Scientist: The surface this nanobody covers is a mostly helical face of bacteriohemerythrin, with acidic side chains beside a hydrophobic patch.

The target sequence is: MSLIKWTPEEFGTGIEQHDEEHKHLFGLLNGLHASVGTGERASIARSLDGLIAFVAQHFASEEENMRQVGYAALDQHLLEHNKLVKTCINLQQQFHAGQAVITEETTAFLRDWLKQHIPHIDRKYGPALSTLQP

The starting nanobody is: QVQLVESGGGLVQPGGSLRLSCAASGFEFRGYDMNWYRQVPGQGLEWVTSINTQGFVIYADSVKGRFTVSRDNPKSTVSLQMNSLKPEDTGVYYCMAFSFGDFEFGHWGQGTQVTVSS

How do they meet?

Colleague: The binder's Asn35 and Ser50 hydrogen-bond to the target's His24, while its CDR2 and CDR3 loops and several framework residues lie against the helices. Numbering is sequential along each chain, not by an antibody scheme. All structures and binding effects here are computed predictions, not experimental findings.

Scientist: I'll name mutations in the binder, and you give their partners on the target. The first trial changes isoleucine 58 to leucine and glycine 101 to aspartate. What happens?

Colleague: Ile58, in CDR2, touches Glu21, His24 and Phe54; Gly101, in CDR3, has no stable partner. Predicted affinity is higher, so both mutations enter the running best. Leu58 meets Glu20, Glu21 and Phe54, while Asp101 stays free. Leucine may fit better, though its effect isn't isolated.

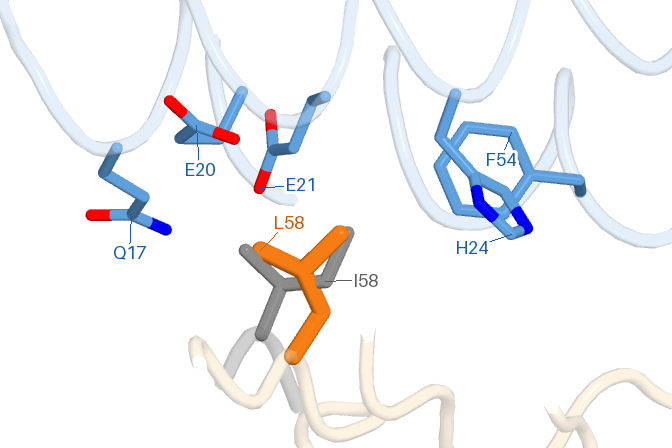
Isoleucine 58 to leucine, with the old side chain gray, the new one orange, and target residues including Glu20, Glu21 and Phe54 blue. Each close-up shows one of several predicted models, with close polar atoms joined by dashes; the text follows the consensus of the predictions, so the two can differ.

Scientist: What about serine 50 to isoleucine with phenylalanine 105 to leucine?

Colleague: Ser50, in CDR2, bonds to His24, and Phe105, in CDR3, rests on Ser35, Thr38 and Ser43. Predicted binding is greatly reduced. Ile50 touches His24 without the hydrogen bond, Leu105 reaches only Ala34 and Ser35, and the binder's Leu58 loses Glu20 and Phe54. Crowding near the histidine or losing Thr38 could be responsible.

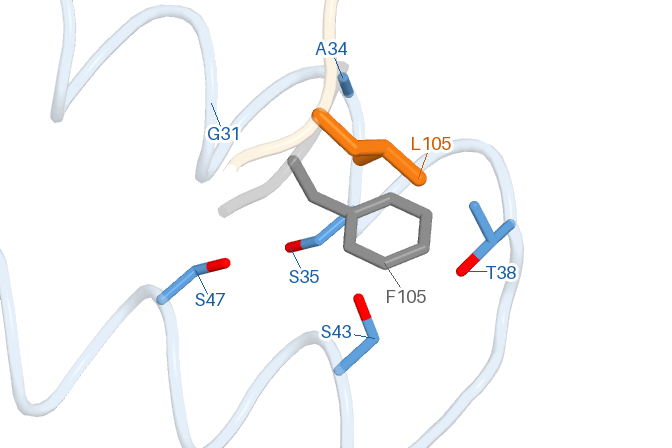
Phenylalanine 105 to leucine, near the target's Ala34, Ser35, Thr38 and Ser43.

Scientist: And phenylalanine 98 to tyrosine with phenylalanine 103 to isoleucine, both in CDR3?

Colleague: Phe98 covers His24, Gly27 and Leu28; Phe103 lies on Met1 and Ser2. This pair has much lower predicted affinity. Tyr98 hydrogen-bonds to the Gly27 backbone but leaves His24 and Leu28, and Ile103 only grazes its partners. A hydroxyl may be poorly suited to this hydrophobic patch.

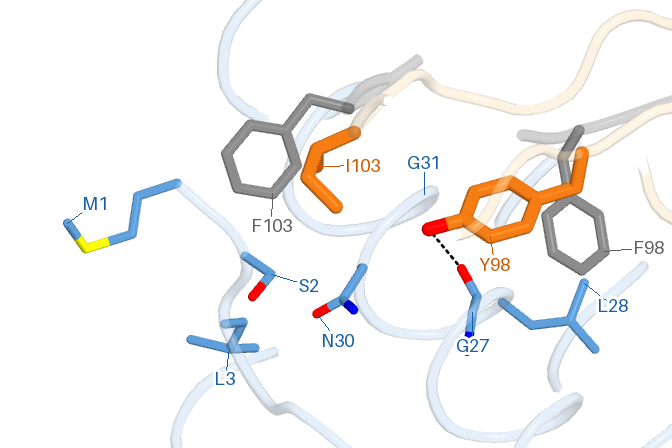
Phenylalanine 98 to tyrosine and phenylalanine 103 to isoleucine, with the target's Met1, Ser2, Gly27 and Leu28.

Scientist: How about asparagine 52 to threonine and phenylalanine 103 to histidine?

Colleague: Asn52, in CDR2, hydrogen-bonds to Glu20, and Phe103 covers Met1 and Ser2. Predicted binding is reduced. Thr52 has no lasting contact, His103 keeps only Ser2, and the binder's Leu58 slips off Glu20. These small losses may add up.

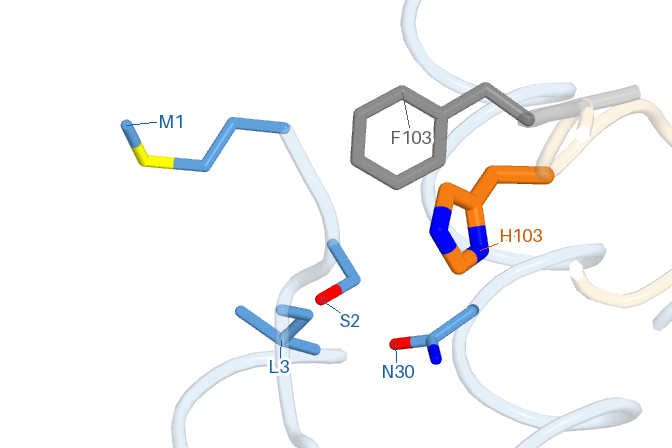
Phenylalanine 103 to histidine, beside the target's Met1 and Ser2.

Scientist: Suppose we change leucine 58 to histidine and phenylalanine 103 to leucine.

Colleague: Leu58 sits against Glu20, Glu21 and Phe54, and Phe103 against Met1 and Ser2. Predicted affinity is far lower. No reliable pose emerges, so contacts can't explain the result.

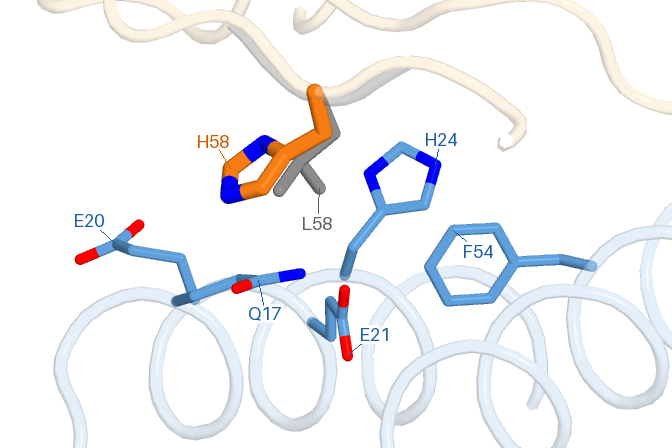
Leucine 58 to histidine, laid onto the earlier design's pose near the target's Glu20, Glu21 and Phe54.

Scientist: What do serine 50 to asparagine and phenylalanine 105 to tyrosine do?

Colleague: Ser50 bonds to His24, while Phe105 touches Ser35, Thr38 and Ser43. Predicted binding is essentially unchanged, and the running best stays. Asn50 keeps the hydrogen bond and Tyr105 keeps Ser35 and Thr38, which may be why they are tolerated.

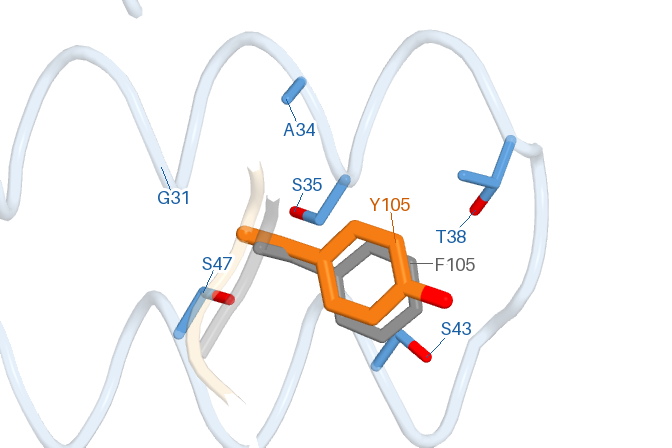
Phenylalanine 105 to tyrosine, near the target's Ser35, Thr38 and Ser43.

Scientist: Next come serine 50 to arginine, phenylalanine 56 to tryptophan, leucine 58 to tryptophan and glycine 106 to asparagine.

Colleague: In CDR2, Ser50 bonds to His24, Phe56 lies on Glu16 and Glu20, and Leu58 meets Glu20, Glu21 and Phe54. Gly106, in CDR3, brushes Ser47. Together the mutations give lower predicted affinity. Arg50 forms a salt bridge with Glu20 and Asn106 reaches Gly31, but Trp56 disengages, Trp58 keeps only Glu20, and the pose shifts. The added bulk probably costs more than the salt bridge returns.

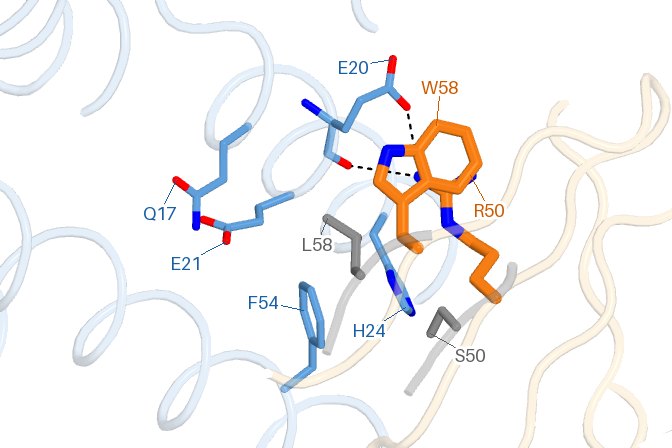
Leucine 58 to tryptophan and serine 50 to arginine, with the target's Glu20, His24 and Phe54.

Scientist: And asparagine 52 to serine with phenylalanine 100 to tyrosine?

Colleague: Asn52 bonds to Glu20; Phe100, in CDR3, rests on Phe26 and Gly27. Predicted binding is improved, and both mutations join the running best. Ser52 gives up its bond, but Tyr100 keeps the packing and adds a hydrogen bond to the Trp6 backbone. The binder's Phe56 also gains Gln17. The new bond plausibly helps.

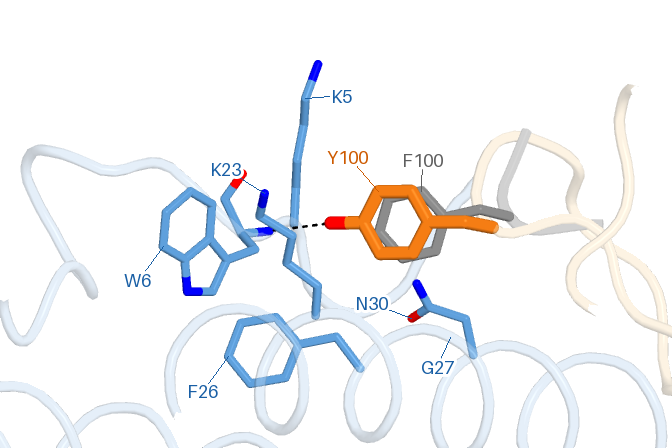
Phenylalanine 100 to tyrosine, near the target's Trp6, Phe26 and Gly27.

Scientist: What about glutamate 28 to threonine, arginine 30 to serine, threonine 53 to serine and tyrosine 100 to phenylalanine?

Colleague: The first three, in CDR1 and CDR2, have no stable partners, while Tyr100 engages Trp6, Phe26 and Gly27. Here predicted affinity is much lower. Phe100 touches Lys23 and Gly27 without the backbone bond, and the others remain free. That suggests the hydroxyl matters here, although the other mutations could alter loop shape.

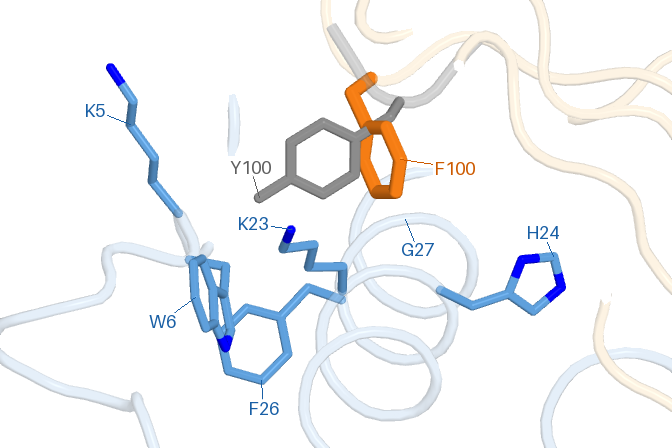
Tyrosine 100 to phenylalanine, near the target's Trp6, Lys23 and Gly27.

Scientist: How do phenylalanine 56 to aspartate and glutamate 104 to proline fare?

Colleague: Phe56 lies across Glu16, Gln17 and Glu20, and Glu104, in CDR3, skims Gly31 and Ala34. Predicted binding is sharply reduced. Asp56 puts a negative charge beside Glu20, Pro104 meets Ala34, and the binder's Tyr100 loses its bond to Trp6. Repulsion is a likely cause, perhaps with a distorted loop.

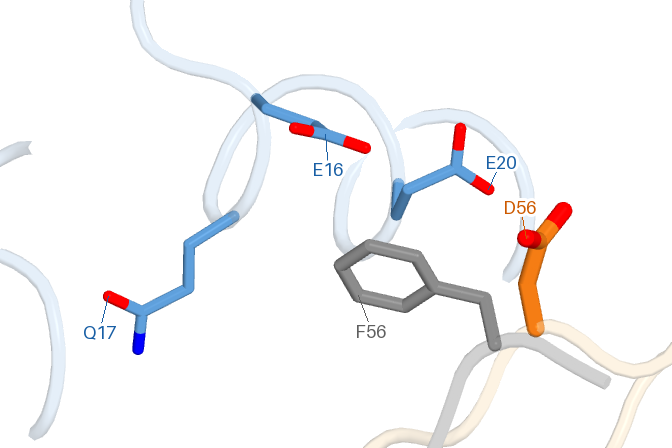
Phenylalanine 56 to aspartate, beside the target's Glu16, Gln17 and Glu20.

Scientist: Now take phenylalanine 98 to leucine, aspartate 102 to glycine, phenylalanine 103 to aspartate and phenylalanine 105 to proline, all in CDR3.

Colleague: Phe98 covers His24, Gly27 and Leu28, and Asp102 is free. Phe103 touches Met1, Ser2, His33 and Ala34, and Phe105 touches Ser35 and Thr38. Predicted affinity is higher, making this the running best. Leu98 holds Gly27 and Leu28, Pro105 spans Ala34, Ser35 and Thr38, and Gly102 and Asp103 make only glancing contact. Elsewhere, the binder's Ser50 settles against His24, though its Tyr100 loses the Trp6 bond. The loop may sit better overall, but no single mutation can take the credit.

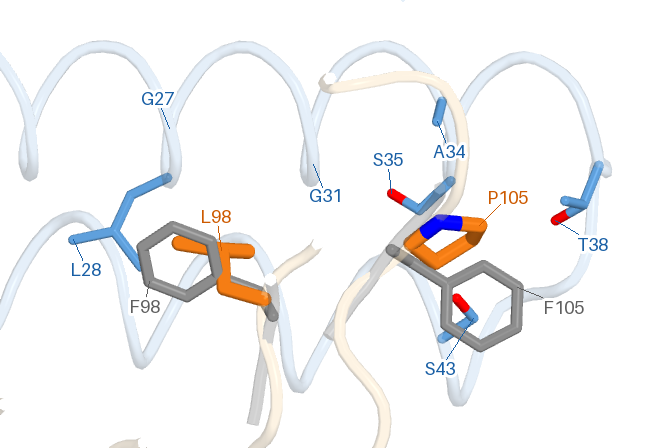
Phenylalanine 105 to proline and phenylalanine 98 to leucine, with the target's Gly27, Leu28, Ala34, Ser35 and Thr38.

Scientist: And serine 50 to alanine with phenylalanine 56 to isoleucine?

Colleague: Ser50 bonds to His24, and Phe56 touches Glu16 and Glu20. With predicted binding about unchanged, neither mutation is kept. Ala50 still touches His24 and Ile56 retains Glu20, so the serine's hydrogen bond seems dispensable.

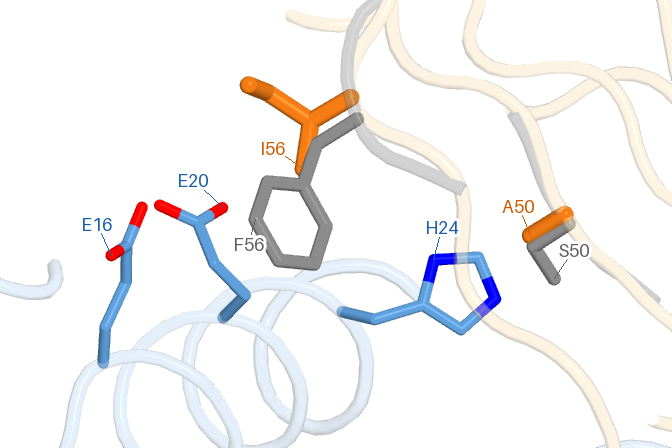
Phenylalanine 56 to isoleucine and serine 50 to alanine, with the target's Glu16, Glu20 and His24.

Scientist: What follows from asparagine 35 to glutamine, serine 50 to tyrosine, leucine 98 to threonine and glycine 102 to proline?

Colleague: Asn35, in CDR1, and Ser50 bond to His24. Leu98 covers Gly27 and Leu28, and Gly102 brushes Met1, Ser2 and Asn30. The result is far lower predicted affinity. Gln35 keeps its bond, Tyr50 presses against Glu21, His24 and Phe54, Thr98 loses Leu28, and Pro102 meets Ser2. Tyrosine may crowd the binder's Leu58, which loses Glu20 and His24, and threonine offers less hydrophobic surface.

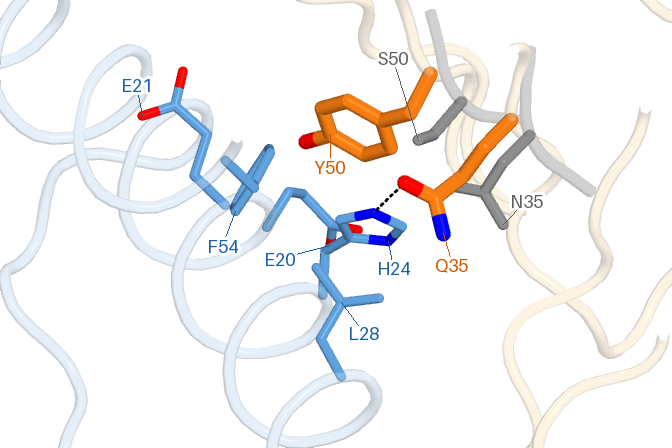
Serine 50 to tyrosine and asparagine 35 to glutamine, near the target's Glu21, His24 and Phe54.

Scientist: How about phenylalanine 56 to threonine with leucine 98 to phenylalanine?

Colleague: Phe56 meets Glu16 and Glu20; Leu98 meets Gly27 and Leu28. Predicted affinity is about the same, so the running best stands. Thr56 keeps Glu20, and Phe98 adds His24. Either hydrophobic residue appears to suit position 98.

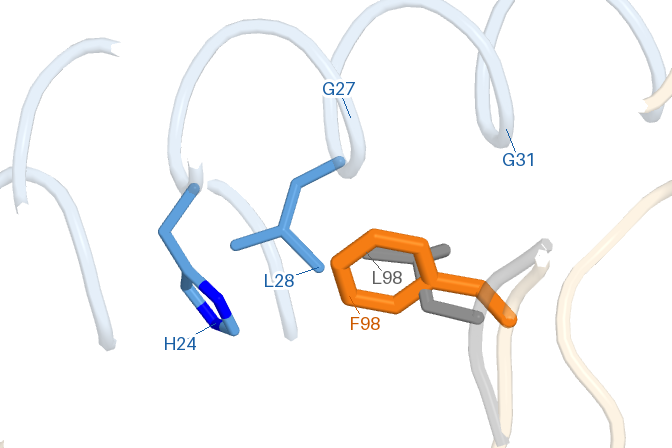
Leucine 98 to phenylalanine, near the target's His24, Gly27 and Leu28.

Scientist: And phenylalanine 56 to threonine with glutamate 104 to serine?

Colleague: Phe56 rests on Glu16 and Glu20, while Glu104 skims Gly31 and Ala34. This leaves predicted binding roughly unchanged, and neither is carried forward. Thr56 holds Glu20 and Ser104 remains peripheral, suggesting that neither the ring nor the charge is essential.

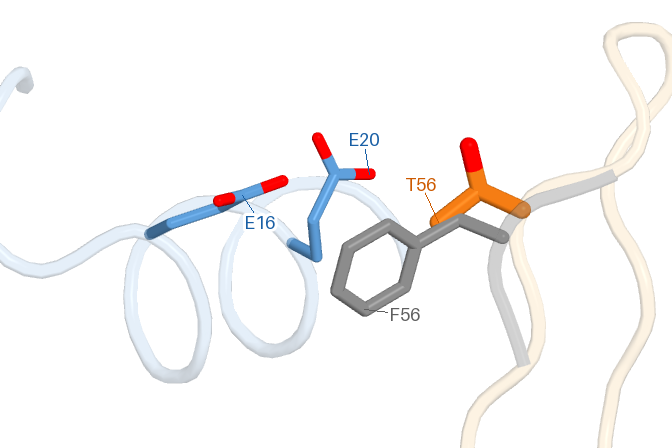
Phenylalanine 56 to threonine, beside the target's Glu16 and Glu20.

Scientist: What about leucine 98 to isoleucine and aspartate 103 to tyrosine?

Colleague: Leu98 covers Gly27 and Leu28, and Asp103 grazes Met1 and Ala34. Predicted affinity holds about level, and the running best stays. Ile98 keeps only Gly27, Tyr103 rests on Met1, and the binder's Asp33 replaces its Ser50 in bonding to the target's His24. Gains and losses may cancel.

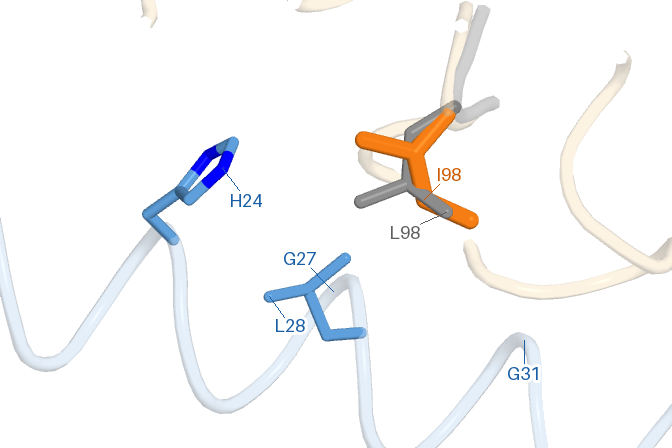
Leucine 98 to isoleucine, near the target's His24, Gly27 and Leu28.

Scientist: Which design is best overall?

Colleague: The one from the eleventh trial, with predicted affinity far higher than at the start. It carries Ser52, Leu58, Leu98, Tyr100, Asp101, Gly102, Asp103 and Pro105, and its interface is confidently modelled.

Its sequence is: QVQLVESGGGLVQPGGSLRLSCAASGFEFRGYDMNWYRQVPGQGLEWVTSISTQGFVLYADSVKGRFTVSRDNPKSTVSLQMNSLKPEDTGVYYCMALSYDGDEPGHWGQGTQVTVSS

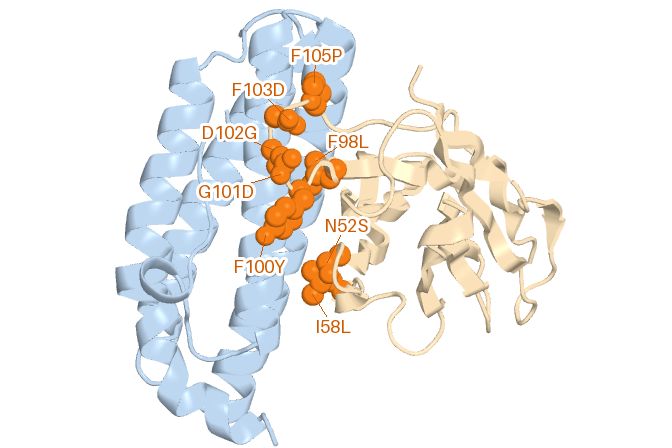
The final complex, with the target pale blue, the binder pale orange, and side chains that differ from the start as orange spheres.

Scientist: So what does this target want from a binder?

Colleague: The modelled interface rests partly on the binder's framework, where Tyr37, Leu45, Trp47 and Trp108, never varied, cover the target from Arg46 to Gln57. Around the target's His24, the predictions favor keeping the binder's Asn35 as a hydrogen-bond partner, with a small residue at 50 and leucine at 58. In CDR3 they favor a hydrophobic side chain at 98, tyrosine at 100, and proline or an aromatic ring at 105 reaching the target's Ser35 and Thr38.

They disfavor bulk at binder position 50, histidine or tryptophan at 58, a hydroxyl at 98, and negative charge at 56 beside the target's Glu20. Since every trial combines mutations, each preference remains an inference.